Client: The target is a DHHA1 domain-containing protein from Streptomyces, possibly just one domain of it, and the binder is a 63-residue minibinder.

Target: LQAAAGLAESAKDIKGVADVTGQVPDGTTADDQRKLVLDVRGRNQGGRAAVVALFSGVNGKPLTVIATNEAARERGLMAGELVRTAAKSLGGGGGGKPDVAQGGGQNPAAVGEAVVAVERLVADTAK

Starting binder: LAREMRRYLESVLRRVKSGEISTVEQLEGYNAKFDEVINKVSDPDAEVLRNIFTKSFMVVGDN

A model of the two together, with the target as the first chain:
Amino acid sequence: LQAAAGLAESAKDIKGVADVTGQVPDGTTADDQRKLVLDVRGRNQGGRAAVVALFSGVNGKPLTVIATNEAARERGLMAGELVRTAAKSLGGGGGGKPDVAQGGGQNPAAVGEAVVAVERLVADTAK
Amino acid sequence: LAREMRRYLESVLRRVKSGEISTVEQLEGYNAKFDEVINKVSDPDAEVLRNIFTKSFMVVGDN
Repeated sequence: LQAAAGLAESAKDIKGVADVTGQVPDGTTADDQRKLVLDVRGRNQGGRAAVVALFSGVNGKPLTVIATNEAARERGLMAGELVRTAAKSLGGGGGGKPDVAQGGGQNPAAVGEAVVAVERLVADTAK
Repeated sequence: LAREMRRYLESVLRRVKSGEISTVEQLEGYNAKFDEVINKVSDPDAEVLRNIFTKSFMVVGDN
């Protein structure tokens, strides 16, 4: 709960979209990471489009879970596309539904690059 | 639909773990089809499928 609130408060504004990016402790399961992502997304309700992207490491490999709210999807921000761009930077792949998606990669050192890639896609999509 | 896709993804993961599938490019074709299929299944089923799908990308090339 406290981690979710802090992540939600850290949101960046990208062309009117609240973009939360963060890392969770290594060893966090994909299911727990998904729960946290959805919790953080729910804290950004109130009409503003929100994208939440959390990253972790599992056995030395990066894992990411990305979620969008309805307002973000109405602007064309789909979690599956966001996660694919992040996972490409991580040296892997991903996919999912428009509201929540998951990806994994090879290079845990590329999380910063993956964050930048997500931010660029949000800016390019949110017209 | 979900049971068939799970079997497919588990088969792909076995081939990744054995080294038969060794590159991200070999796996990359699943992204478009995966998203299409996963949108037709329930959220609990989608969670299972995402976990298997993601695991393949995390372990490909480890051998």

What is the site like?

Consultant: The binder's second and third helices cover a glycine-rich stretch of the target, Gly92 to Gly96, and the strand around Gln102. Target Asp31, Arg34, Lys61, Arg84 and Lys97 form a charged rim. All structures and binding effects here are predictions and may be mistaken.

Client: The first step mutates the binder with Glu47Gln, Asn51His, Thr54Val and Met58Phe. What happens?

Consultant: It is expected to be a weaker binder, so the start remains the best design so far. These third-helix positions originally touch target Arg34, Gln102 and Leu63, among others. The variant has no reliable pose, leaving the cause unclear.

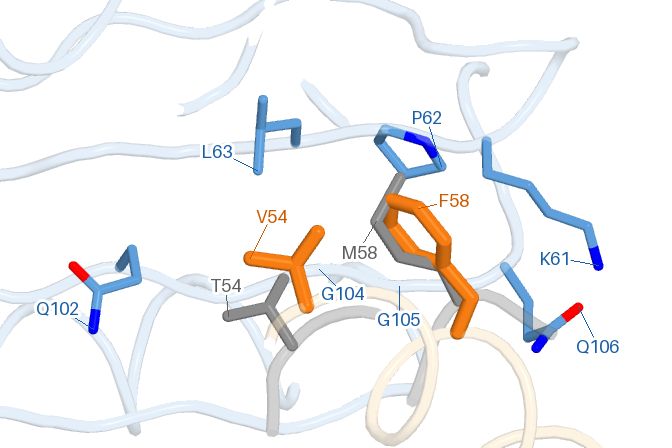
Met58Phe and Thr54Val near target Lys61, Leu63 and Gln102, with old side chains gray, new ones orange and target residues blue. Throughout, dashed lines are the polar contacts of just the one model drawn; the text follows the consensus of the predictions, so the two can differ.

Client: What about Glu47Asn and Phe57His?

Consultant: This pair is expected to enhance affinity and carries forward. Asn47 still rests against target Arg34, giving up a salt bridge but escaping repulsion from target Asp31, which may be a good trade. His57 keeps phenylalanine's contacts.

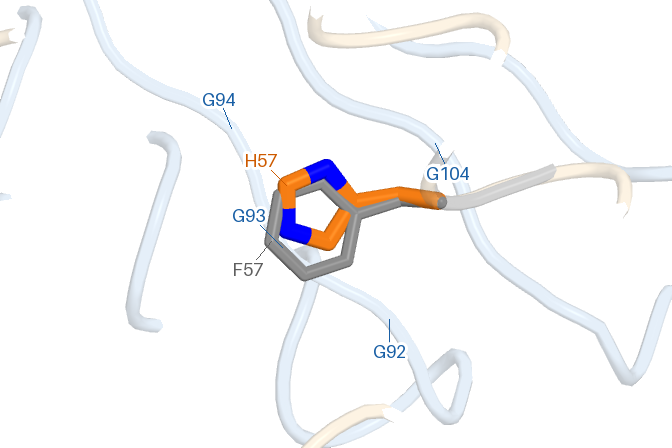
Phe57His beside target Gly92, Gly93 and Gly94.

Client: And Asn31Asp, Asn47Glu, Asn51Asp and His57Phe?

Consultant: That design is predicted to bind more weakly than the best design so far, and is dropped. Binder Glu47 and Asp51 both form salt bridges with target Arg34, but Glu47 again sits near target Asp31, perhaps crowding negative charge. Binder position 31 also loosens against target Arg84.

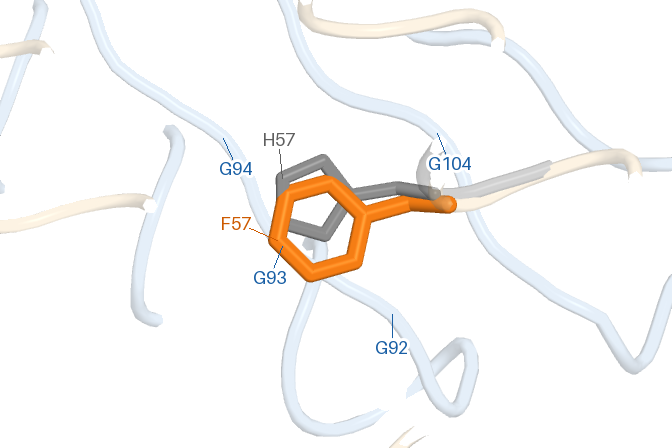
His57Phe beside target Gly92, Gly93 and Gly94.

Client: Next come Arg50Met, Phe53Tyr, Thr54Val and His57Phe.

Consultant: The result is expected to be a stronger binder and becomes the best design so far. Met50 keeps arginine's packing on target Gly96, Ala101 and Gln102 without repelling target Arg34. Val54 loses a hydrogen bond but stays against target Gln102 and Gly103. Phe57 extends to target Gly94, which Tyr53 only grazes. Glycines leave backbone exposed, plausibly suiting nonpolar cover, though no mutation earns the credit alone.

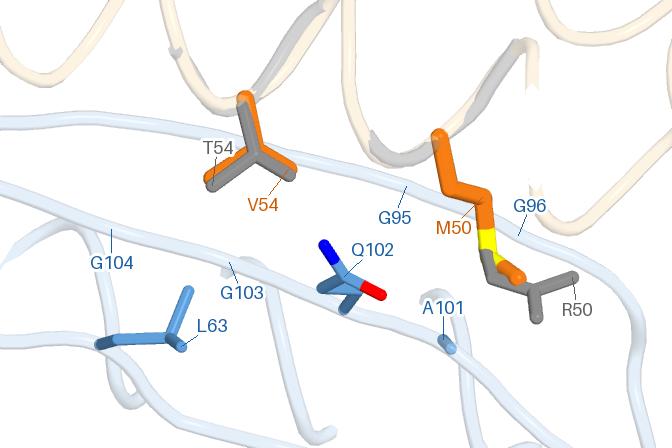
Arg50Met and Thr54Val near target Gly96, Ala101, Gln102 and Gly103.

Client: How do Tyr53Arg and Asp62Tyr fare?

Consultant: They are expected to reduce affinity sharply and are discarded. Arg53 gains a hydrogen bond to target Gly94's backbone, but Tyr62 replaces a salt bridge to target Lys61 with simple packing. Binder Asn31 also leaves target Arg84. The losses apparently dominate.

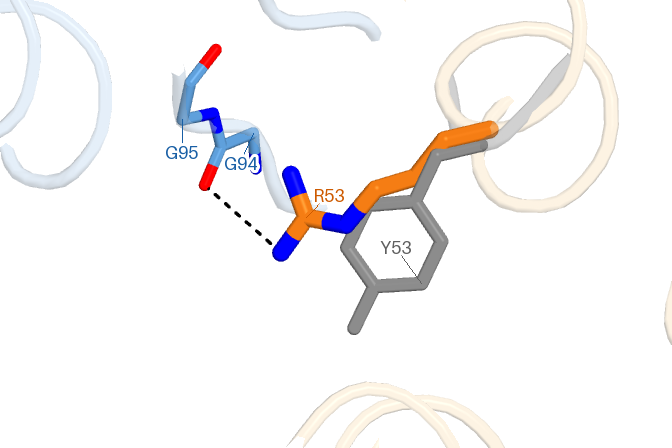
Tyr53Arg beside target Gly94 and Gly95.

Client: What of Asn31Trp, Asn39Asp, Ala46Leu and Val54Ile?

Consultant: This variant is predicted to bind far more weakly, so we leave it. Binder Trp31 abandons the hydrogen bond to target Arg84 and lies over target Gly94 and Gly95. Its bulk may disturb its neighbours, since binder Phe34 and Met50 lose packing. Leu46 and Ile54 keep their predecessors' partners.

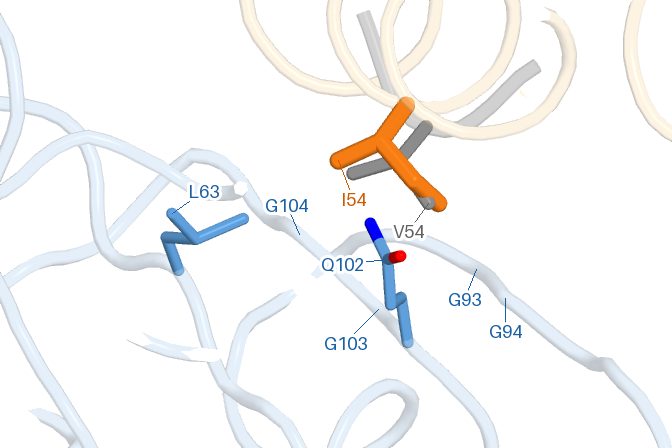
Val54Ile near target Leu63, Gln102 and Gly103.

Client: Suppose the step is Phe34Arg, Ser42Glu, Met50Ile and Val60Leu.

Consultant: We get what is expected to be a much weaker binder, and keep none of them. Binder position 34 trades aromatic packing on target Gly95 for a backbone hydrogen bond, and brings positive charge near target Arg84, probably at a cost. Branched Ile50 no longer reaches target Ala101.

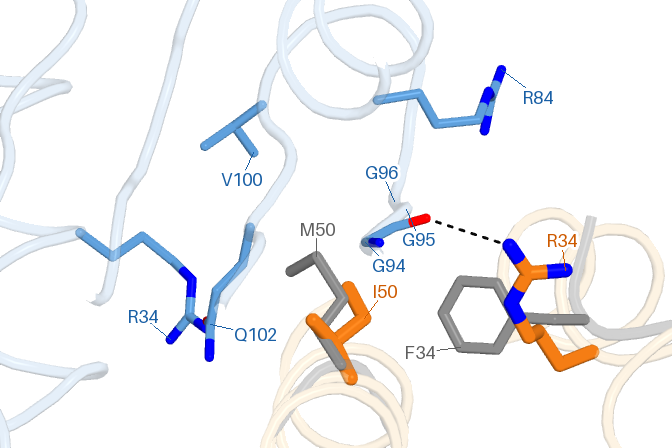
Met50Ile and Phe34Arg near target Arg84, Gly94, Gly95 and Gly96.

Client: And Asn51Gln, Val54Gln, Met58Ile and Asp62Ala?

Consultant: These are expected to reduce affinity and are set aside. Gln54 adds hydrogen bonds to target Gln102 and Gly103, but Gln51 forfeits those to target Asp31 and Gln102. Target Lys61 loses both its salt bridge with binder position 62 and its backbone bond with position 58, which may outweigh the gain.

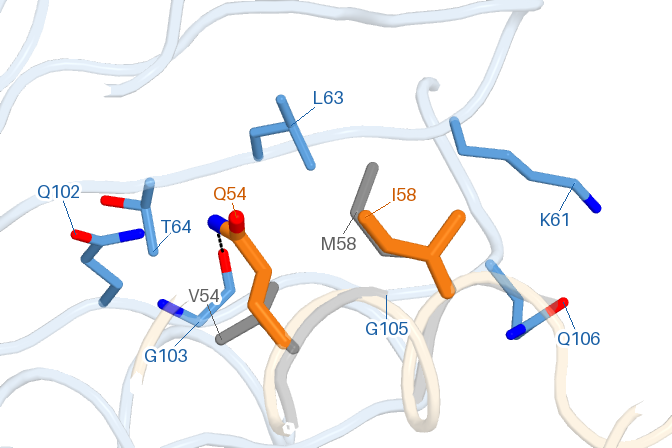
Met58Ile and Val54Gln near target Lys61, Leu63, Gln102 and Gly103.

Client: What follows from Ile38Leu, Asn47Arg, Tyr53His and Lys55Asn?

Consultant: The design is predicted to bind much more weakly and is dropped. Arg47 pairs with target Asp31 but lies against target Arg34, where asparagine had a hydrogen bond. A charge between those opposite charges may always repel one. Leu38 stays on target Gly96, while His53 loses touch with the target.

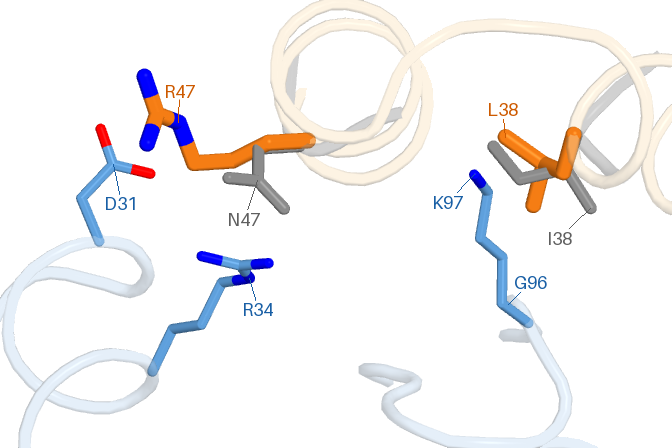
Asn47Arg and Ile38Leu near target Asp31, Arg34 and Gly96.

Client: How about Met50Ala with Asp62Lys?

Consultant: That is expected to be a weaker binder, so neither stays. Little Ala50 touches only target Gln102, losing Gly96 and Ala101, and Lys62 cannot pair with the similarly charged target Lys61. Either loss could be responsible.

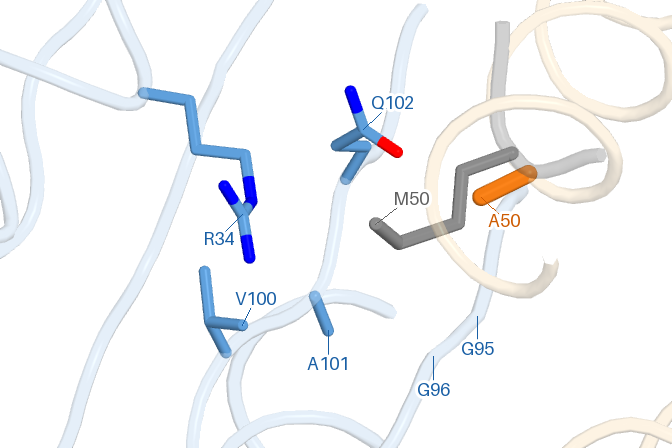
Met50Ala near target Gly96, Ala101 and Gln102.

Client: Now take Ile38Asn, Asp43Trp, Lys55Tyr and Val60His.

Consultant: Together they are expected to reduce affinity greatly and are not kept. Trp43 spreads over target Arg34, Lys97 and Val100, and His60 engages target Gln106. However, Asp43's salt bridge to target Lys97 and Ile38's cover of target Gly96 disappear, and the new contacts seem poor compensation.

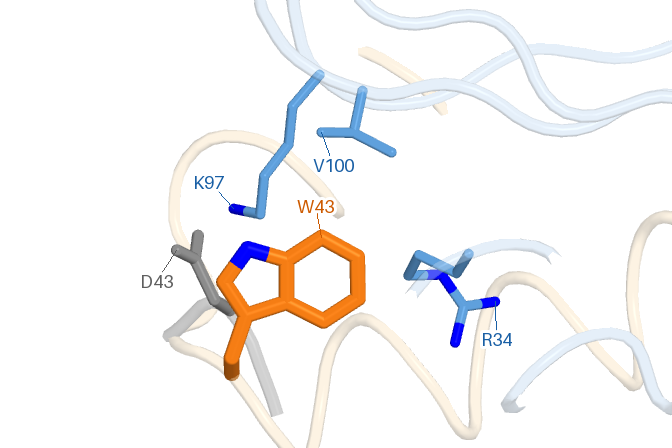
Asp43Trp near target Arg34, Lys97 and Val100.

Client: What do Met5Leu, Asn51Asp, Lys55Glu and Val59Lys do?

Consultant: This design is predicted to bind more tightly and is now the best design so far. Asp51 keeps the hydrogen bond to target Gln102 and swaps the one to target Asp31 for a salt bridge with target Arg34. Unlike in the third step, its neighbour at binder position 47 is neutral, which may matter. The other mutations make little or no contact, though indirect effects remain possible.

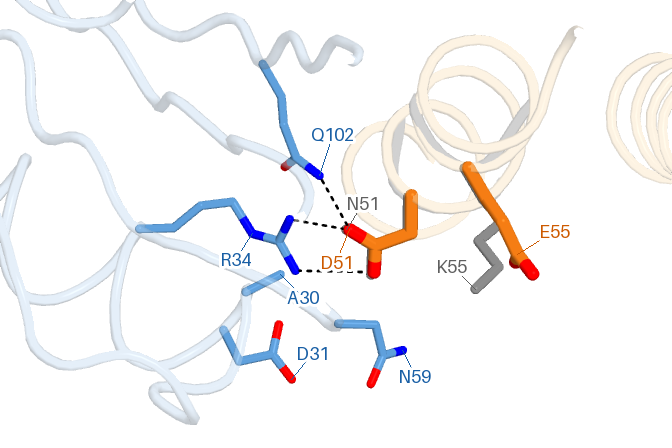
Asn51Asp and Lys55Glu near target Asp31, Arg34 and Gln102.

Client: And Phe34Tyr, Asn39Leu, Val54Leu and Met58Leu?

Consultant: The set is expected to reduce affinity and is left behind. Tyr34 stays on target Gly95, Leu39 reaches target Pro98 and Leu54 adds target Leu63. But Leu58 loses packing on target Val58, Lys61 and Leu63, suggesting that methionine's flexible reach fits better.

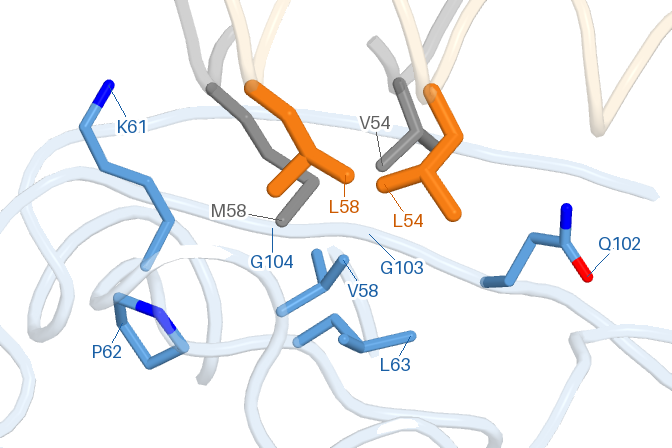
Met58Leu and Val54Leu near target Val58, Lys61, Leu63 and Gly104.

Client: What about Val24Ile, Asn31Lys, Asn39Arg and Asn47Asp?

Consultant: The variant is predicted to bind more weakly and is dropped. Binder Lys31 puts positive charge beside target Arg84 in place of a hydrogen bond. Asp47 bridges to target Arg34 but, like glutamate, sits near target Asp31. Both repulsions may contribute, and Ile24 only skims target Gly92.

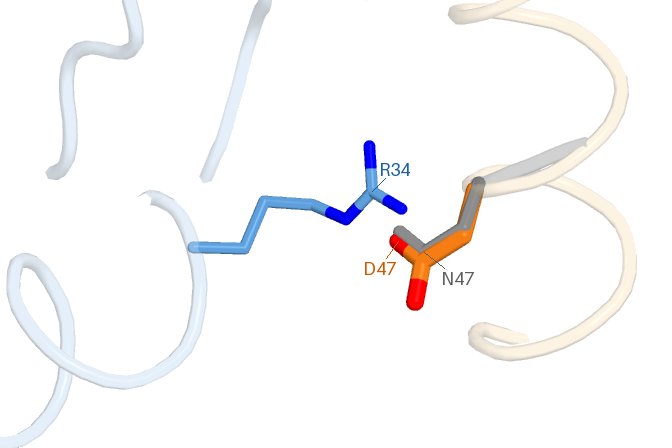
Asn47Asp beside target Arg34.

Client: How does a step with Phe34Leu, Ile38Glu, Tyr53Pro and Phe57Tyr go?

Consultant: It is expected to be a far weaker binder and is discarded. No trustworthy pose emerges, so contacts cannot explain it. All these positions faced the target's glycines; proline could disrupt the binder's third helix, and Glu38 puts charge where nonpolar packing was.

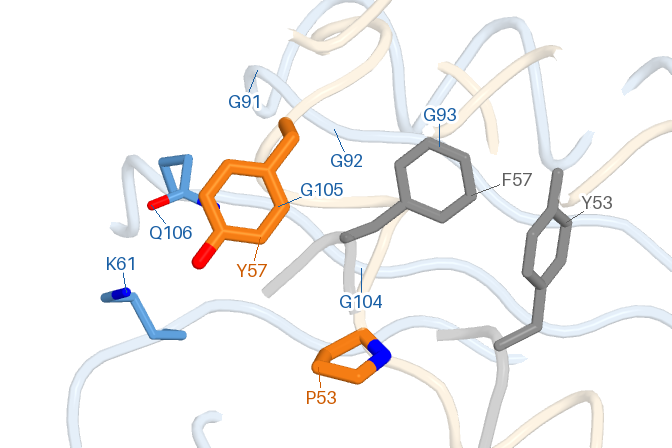
Phe57Tyr and Tyr53Pro, overlaid on the earlier design's pose, near target Gly92, Gly93 and Gln106.

Client: And Asp51Leu with Val54Gln?

Consultant: The pair is expected to reduce affinity substantially, so neither is kept. Leu51 can form neither the salt bridge to target Arg34 nor the hydrogen bond to target Gln102. Gln54 supplies its own bond to that glutamine but packs less against it, apparently an inadequate replacement.

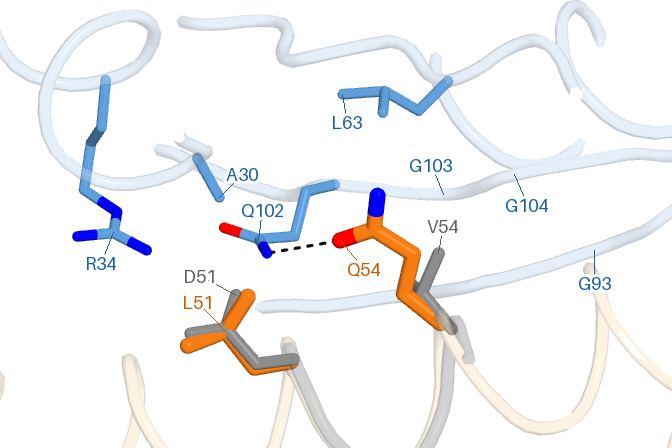
Val54Gln and Asp51Leu near target Arg34, Gln102 and Gly103.

Client: What happens with Glu28Thr, Asn31Ala, Asp35Ser and Phe57Leu?

Consultant: This design is predicted to bind far more weakly and is dropped. Binder Ala31 and Ser35 both release target Arg84, losing a hydrogen bond and a salt bridge. Leu57 covers target Gly93 but misses Gly92 and Gly94, probably for lack of a broad, flat ring.

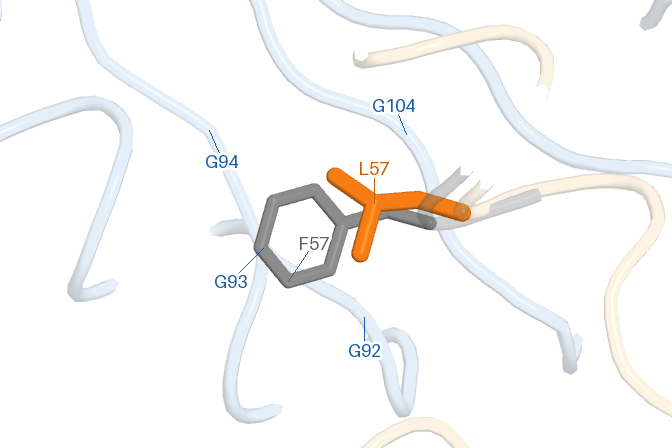
Phe57Leu beside target Gly92, Gly93 and Gly94.

Client: Which design is best overall?

Consultant: The one from step twelve, which is predicted to bind far more tightly than the start and has a confidently modelled interface. It carries Met5Leu, Glu47Asn, Arg50Met, Asn51Asp, Phe53Tyr, Thr54Val, Lys55Glu and Val59Lys.

Final binder: LARELRRYLESVLRRVKSGEISTVEQLEGYNAKFDEVINKVSDPDANVLMDIYVESFMKVGDN

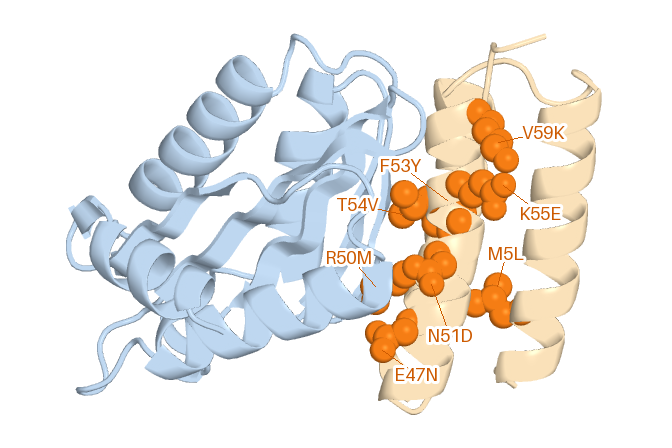
The final complex, with the target pale blue, the binder pale orange and side chains that differ from the start as orange spheres.

Client: So what does this target want?

Consultant: The predictions favor nonpolar cover for its exposed backbone: binder Val24, Phe34, Ile38 and Phe57 over the glycine stretch, Met50 and Val54 on the neighbouring strand, and flexible Met58 against target Leu63.

Around the rim, they favor binder acids at 35, 43, 51 and 62, paired respectively with target Arg84, Lys97, Arg34 and Lys61. Neutral asparagines at binder 31 and 47 hydrogen-bond to target Arg84 and Arg34.

Because mutations came in groups, individual preferences are inferences. Still, the predictions weigh against charge at binder 47, positive side chains near the target's arginines, shorter side chains at 50 or 57, and trading rim salt bridges for bulk.